# Redesigning a minibinder for a DUF3077 protein

The target was a DUF3077 domain-containing protein from Pseudomonadota.

Target sequence: MSNKERDHQTAVTWIEGEINNMISDLGKPNASSAATSCITLAYMLRVIDDDEHRHYRARIDQIYASYNASIKQGVAA

Starting minibinder: MTKEEKRELLEAVAEFAEEAFKDYKDEDPTKPIEFRITLASSGFTLHIRFDPKMARKSIRLVGRLAKEALEELDEEEA

Co-folded model of the target and the binder:
Amino acid sequence: MSNKERDHQTAVTWIEGEINNMISDLGKPNASSAATSCITLAYMLRVIDDDEHRHYRARIDQIYASYNASIKQGVAA
Amino acid sequence: MTKEEKRELLEAVAEFAEEAFKDYKDEDPTKPIEFRITLASSGFTLHIRFDPKMARKSIRLVGRLAKEALEELDEEEA
């Protein structure tokens, strides 16, 4: 495995871990803060590419969309 | 992001990683490591977090790559 592939795997593992932490923290303020920052930094360091950056940003948006939909269903009086 | 904002961010990341590595070169942390970087030029803030299991790998990754990116910026100005 090349150094570039090893770096990429480390970054993906880090990003996936922060997304899992975000999911556990949904409902709290700033639940996505570490995940979005992690994705942004990995992109700036060029360890993930444009497609991966876009993918992870979309995943965060989808996670919030699903969570918000579940809250609306659960808040019915 | 401007070159100046990118340099400011990369310098902060490299400094943080170097300091964190001194604390954890021989042992894993027992709690998540958290760090906030606020760019003086714009007020933009990054919230960097490393879970204990990933912390040493992640610190080494971001520290090394931030230093490499800073060297690349310096070469572009040569």
């Amino acid at each position: 495995m090349s150094n570039k592939e090893r770096d990429h795997q480390t970054a993906v593992t880090w990003i996936e871990g922060e997304i899992n932490n975000m999911i556990s923290d949904l409902g709290k303020p700033n639940a996505s803060s570490a995940a979005t920052s992690c994705i942004t930094l990995a992109y700036m360091l060029r360890v993930i590419d444009d497609d991966e950056h876009r993918h992870y940003r979309a995943r965060i948006d989808q996670i919030y969309a699903s969570y918000n939909a579940s809250i609306k269903q659960g808040v019915a009086a | 992001m401007t070159k100046e904002e990118k340099r400011e961010l990369l310098e902060a990341v490299a400094e943080f990683a170097e300091e964190a590595f001194k604390d954890y070169k021989d042992e894993d942390p027992t709690k998540p490591i958290e760090f906030r970087i606020t760019l003086a030029s714009s007020g933009f803030t990054l919230h960097i977090r490393f879970d204990p299991k990933m912390a040493r790998k992640s610190i080494r990754l971001v520290g090394r790559l931030a230093k490499e990116a800073l060297e690349e910026l310096d070469e572009e100005e040569a």

All structures and outcomes here are a model's predictions, plausible but untested by experiment.

## Trial 1: F50L+R64M

F50L+R64M was predicted to bind far worse than the starting design. The binder's Phe50, on strand 2, had rested against target Trp14, while Arg64, on helix 2, had formed a salt bridge with target Asp7. The variant could not be placed reliably. Losing the aromatic ring, the positive charge or both may have been responsible.

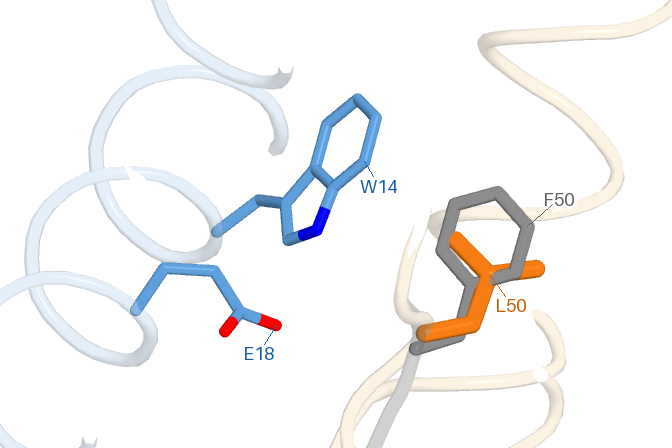
F50L, with the old side chain in gray, the new one in orange, and target Trp14 and Glu18 in blue. Here and below, any dashes link polar atoms that lie close in one sampled model; a bond that most other predictions lack is treated as absent in the text.

## Trial 2: L61M+R64Q+L65P

With L61M+R64Q+L65P, all in helix 2, the modelled interface deteriorated. Met61 kept leucine's contacts with target Asp7, Thr10 and Ala11 and added Trp14, but neutral Gln64 lost the salt bridge. Pro65 still met target Leu45 and Val47, though proline may have strained the helix. The binder's His47 and Asp51 also lost their respective hydrogen bonds to target Ser33 and Asn21.

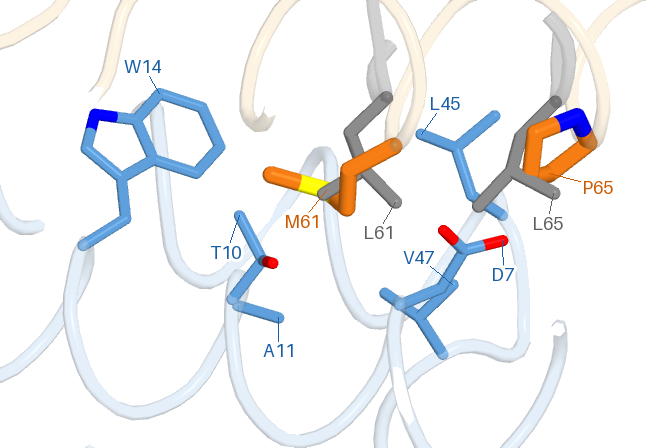
L61M and L65P beside target Asp7, Thr10, Ala11, Trp14, Leu45 and Val47.

## Trial 3: L46Q

L46Q was predicted to impair binding. Leu46, on strand 2, had lain against target Ser37 and Thr40. Glutamine hydrogen-bonded to Ser37 but gave up that packing, and binder Ile48 lost its hold on target Trp14 and Leu41. Although binder Leu10 gained contact with target Met44, nonpolar packing along the strand seemed to matter more.

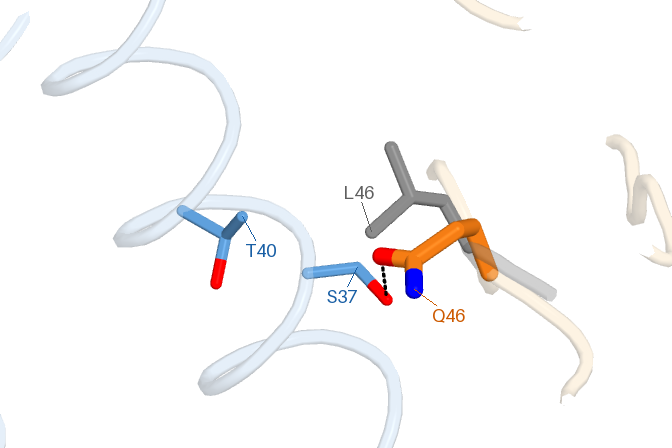
L46Q with target Ser37 and Thr40.

## Trial 4: L10D+R36Q+L61A

The combination L10D+R36Q+L61A was predicted to be very harmful, and no dependable bound arrangement emerged. Leu10 on helix 1 had only grazed target Leu45, as Arg36 on strand 1 had grazed target Ser33. Alanine probably could not fill Leu61's place against the target, and aspartate at position 10 may have unsettled the binder's own fold.

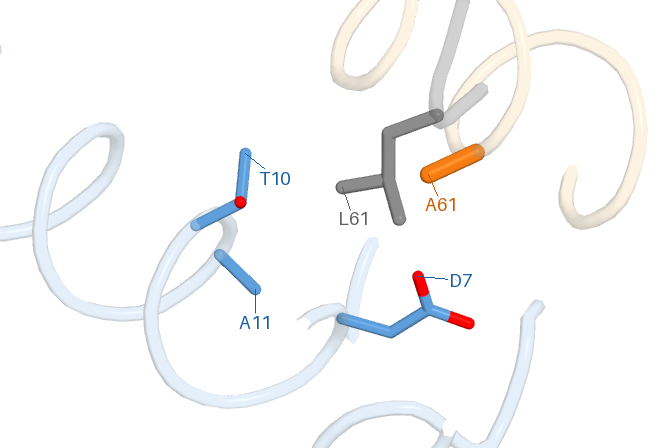
L61A laid onto the earlier design's pose, with target Asp7, Thr10 and Ala11.

## Trial 5: R49K+M54E+L61K

R49K+M54E+L61K was predicted to impair binding severely. Arg49 on strand 2 had leaned on target Glu18 and Ala34, with a backbone hydrogen bond to Trp14, and the binder's loop residue Met54 had covered target Thr13 and Trp14. The variant found no convincing position. Putting charges where Met54 and Leu61 had packed was a plausible cause, since burying a charge is costly.

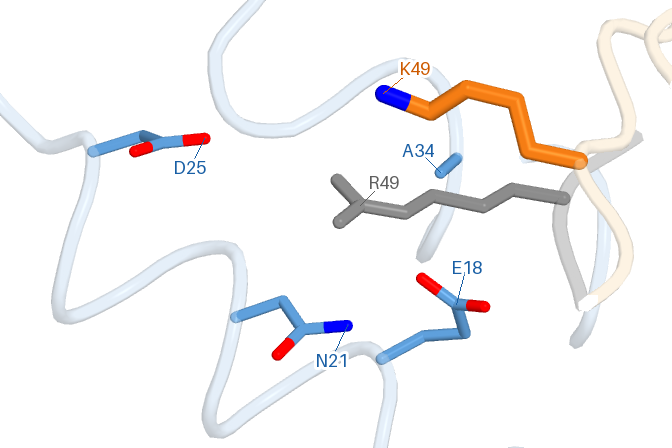
R49K near target Glu18, Asn21, Asp25 and Ala34.

## Trial 6: S58Q

The modelled interface deteriorated sharply with S58Q. On helix 2, serine had only brushed target Trp14, whereas glutamine settled against it. Meanwhile, binder Met54 lost its contact with that ring and Asp51 its hydrogen bond to target Asn21. The longer side chain may have crowded the neighbouring loop.

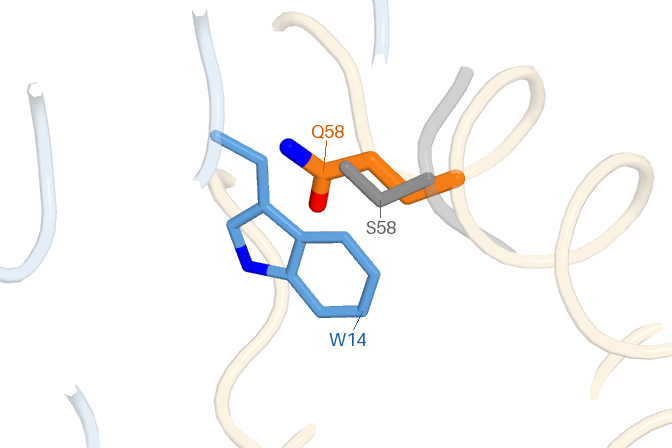
S58Q beside target Trp14.

## Trial 7: D51A

D51A was predicted to bind worse. Alanine removed a negative charge from the binder's loop near target Glu18, which should have eased repulsion. It also removed the hydrogen bond to target Asn21, and binder Met54 slipped off target Trp14. Those losses apparently outweighed the relief.

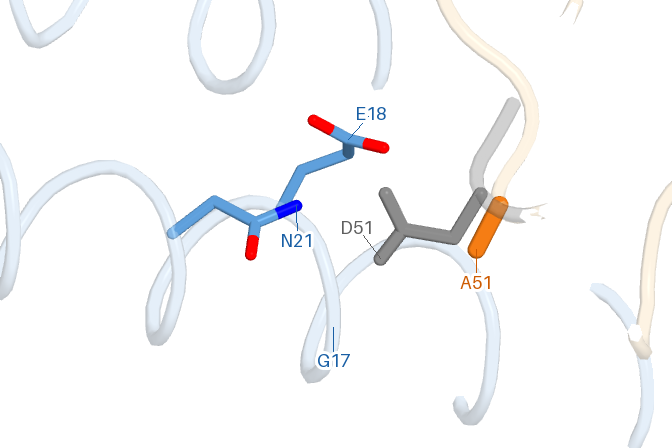
D51A with target Gly17, Glu18 and Asn21.

## Trial 8: E15V

E15V was predicted to be harmless, but brought no gain. Neither glutamate nor valine at this helix 1 position made lasting contact with the target. The starting design remained the current lead.

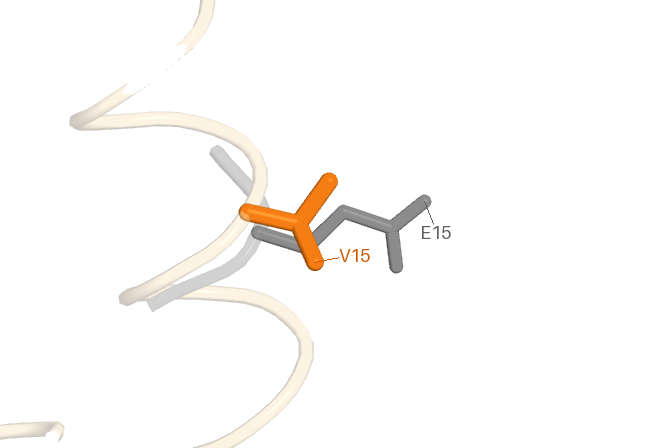
E15V, with no target residue near enough to draw.

## Trial 9: H47Y+F50Q

The strand 2 pair H47Y+F50Q was predicted to be harmful. Tyr47 preserved the packing against target Ser33 and Ala34 and the backbone hydrogen bond to Ser37, but lost histidine's hydrogen bond to Ser33. Gln50 still met target Trp14, reached Gly17 and hydrogen-bonded to Glu18. Nearby packing shifted, however, and binder Arg49 lost its backbone bond to Trp14, suggesting a less well seated strand.

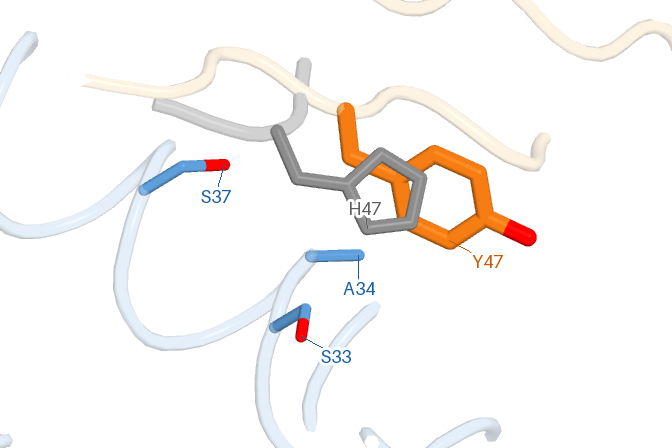
H47Y with target Ser33, Ala34 and Ser37.

## Trial 10: S58T+L61A+R64F

With S58T+L61A+R64F, the design was predicted to bind much worse. Ala61 retained only a faint touch on target Thr10, and Phe64 offered no stable contact in place of the salt bridge. Thr58 now met target Thr10 and Leu65 reached target Asp7, but this apparently did not make up for what helix 2 had lost.

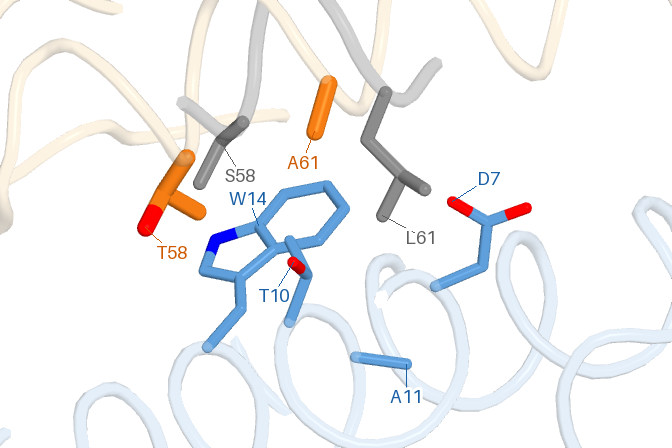
L61A and S58T with target Asp7, Thr10, Ala11 and Trp14.

## Trial 11: M54G+A66T

M54G+A66T was predicted to improve binding and became the current lead. Glycine gave up methionine's packing against target Thr13 and Trp14, while Thr66 on helix 2, like alanine, only skimmed target Leu45. Binder His47 gained a hydrogen bond to the backbone of target Ala34, although some packing against target Leu41, Met44 and Leu45 disappeared. Glycine may have let the loop relax, but the contacts did not clearly explain the gain, and neither substitution was tested alone.

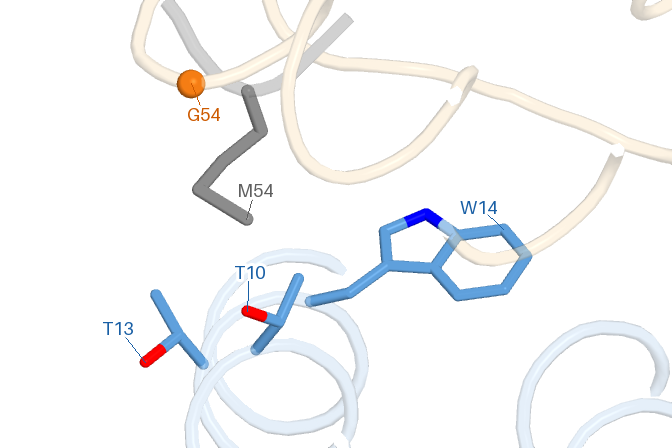
M54G with target Thr10, Thr13 and Trp14.

## Trial 12: I48W

Adding I48W to the current lead made the modelled interface deteriorate greatly. In this background, Ile48 on strand 2 had only lightly touched target Trp14 and Leu41. Tryptophan pressed against both, and binder Val13 regained contact with Leu41. Next door, however, Arg49 lost a salt bridge with target Glu18 and its packing against Ala34. The bulky ring may have displaced the strand.

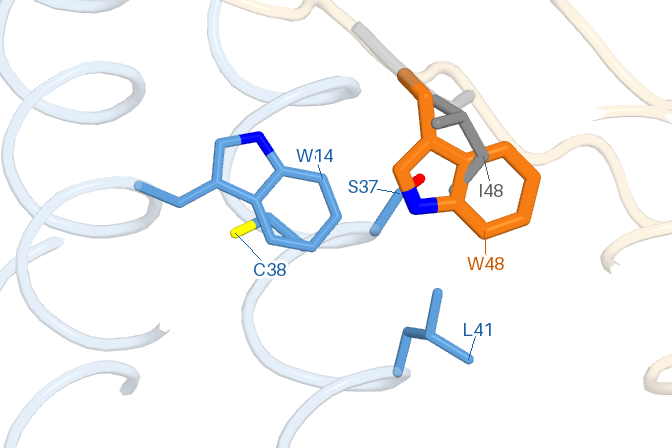
I48W among target Trp14, Ser37, Cys38 and Leu41.

## Trial 13: E34Q

E34Q left predicted binding essentially unchanged and was not kept. This strand 1 position had no persistent contact with the target, with or without its charge.

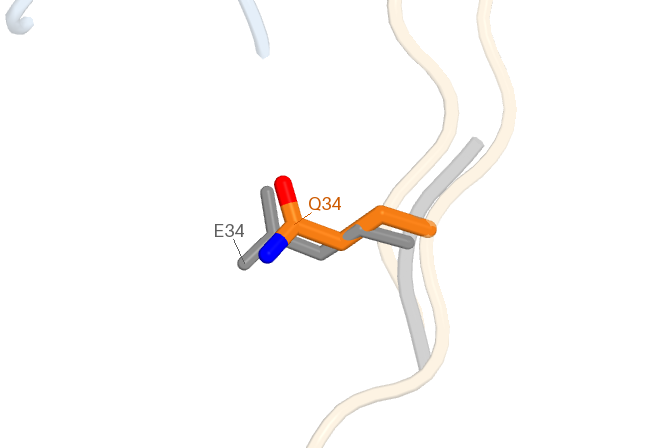
E34Q, with no target residue close enough to show.

## Trial 14: E4R+A12M+S58Q

E4R+A12M+S58Q was predicted to be helpful, and all three substitutions were carried forward. Positions 4 and 12 on helix 1 stayed clear of the target. Gln58 packed against target Trp14, which serine had hardly reached, while binder His47 lost its bond to the backbone of target Ala34.

S58Q alone had been predicted to be very harmful when Met54 was present. With Gly54, glutamine may have had room beside Trp14, though the other substitutions could also explain the reversal.

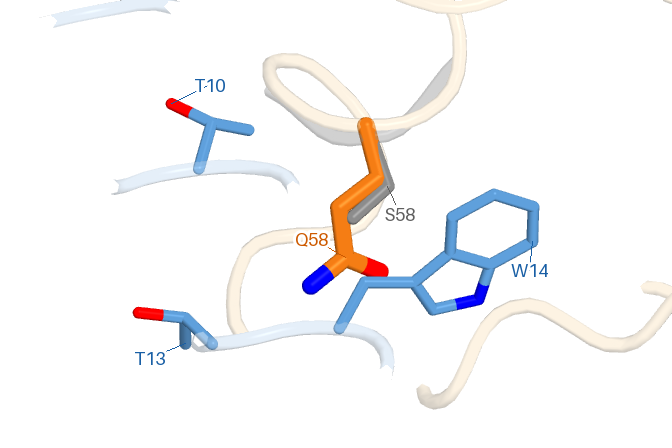
S58Q with target Thr10, Thr13 and Trp14.

## Trial 15: G63I

With G63I the modelled interface improved, and the substitution joined the current lead. Neither residue steadily touched the target, so contacts offered no explanation. Replacing a flexible glycine may have stabilized helix 2, which presented the neighbouring Leu61, Val62, Arg64 and Leu65 to the target.

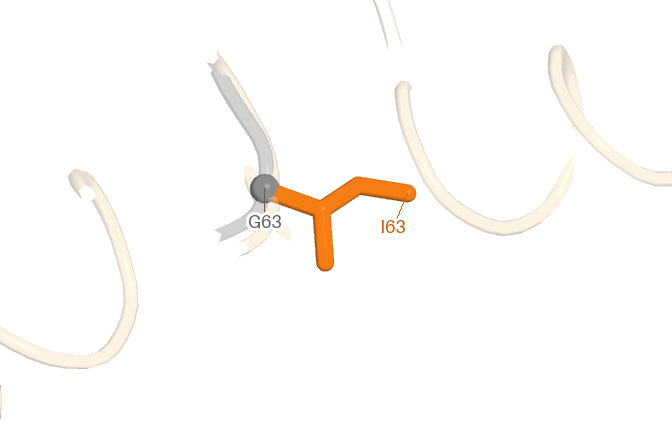
G63I, with no target residue within drawing range.

## Trial 16: L46T+L61K

L46T+L61K was predicted to bind far worse and was discarded. Leu46 had still covered target Ser37 and Thr40, and Leu61 target Asp7, Thr10 and Ala11. With a smaller polar residue and a charged one in their places, no reliable complex emerged. Lost nonpolar packing was a likely cause, despite the chance for lysine to pair with Asp7.

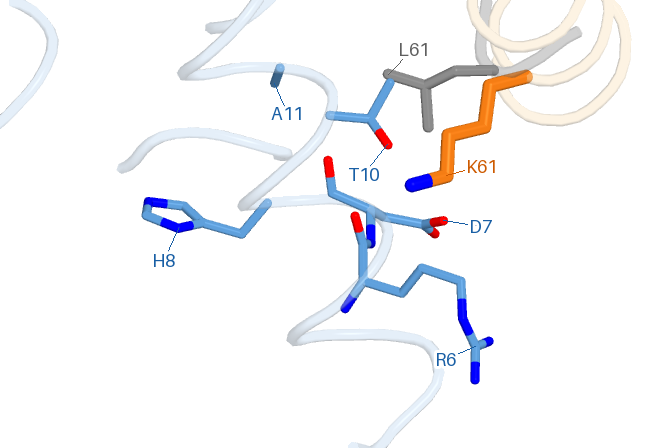
L61K laid onto the earlier design's pose, with target Arg6, Asp7, His8, Thr10 and Ala11.

## The final design: E4R+A12M+M54G+S58Q+G63I+A66T

The best design came from trial 15 and was predicted to bind far better than the start, with a confidently modelled interface.

Final sequence: MTKREKRELLEMVAEFAEEAFKDYKDEDPTKPIEFRITLASSGFTLHIRFDPKGARKQIRLVIRLTKEALEELDEEEA

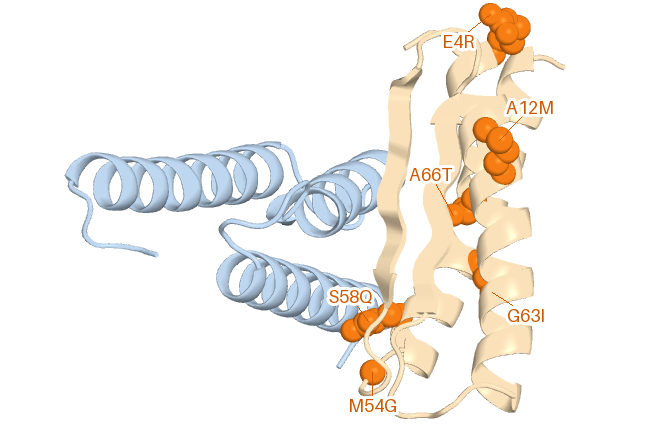
The final complex, with the target in pale blue, the binder in pale orange and side chains that differ from the start as orange spheres.

## What this target wants from a binder

The predictions favored nonpolar packing around target Trp14 and Leu41, supplied by the binder's Ile48, Phe50 and Val62. Leucines extended that surface: Leu46 against target Ser37 and Thr40, Leu61 against Asp7, Thr10 and Ala11, Leu65 against Leu45 and Val47, and Leu9 against Met44. Every variant that replaced Leu61 fared worse, though each carried other substitutions too.

The favored designs also kept polar links, from binder His47 to target Ser33, Arg49 to Glu18, Asp51 to Asn21 and Arg64 to Asp7. Gains came around this core, with isoleucine at position 63 and with combinations that placed glycine at 54 and then glutamine at 58.

The predictions argued against a polar residue at binder position 46, tryptophan at 48, alanine at 51 and glutamine at 58 alongside Met54. With less certainty, they also disfavored shrinking or charging position 61, replacing Phe50 and giving up the positive charge at 64.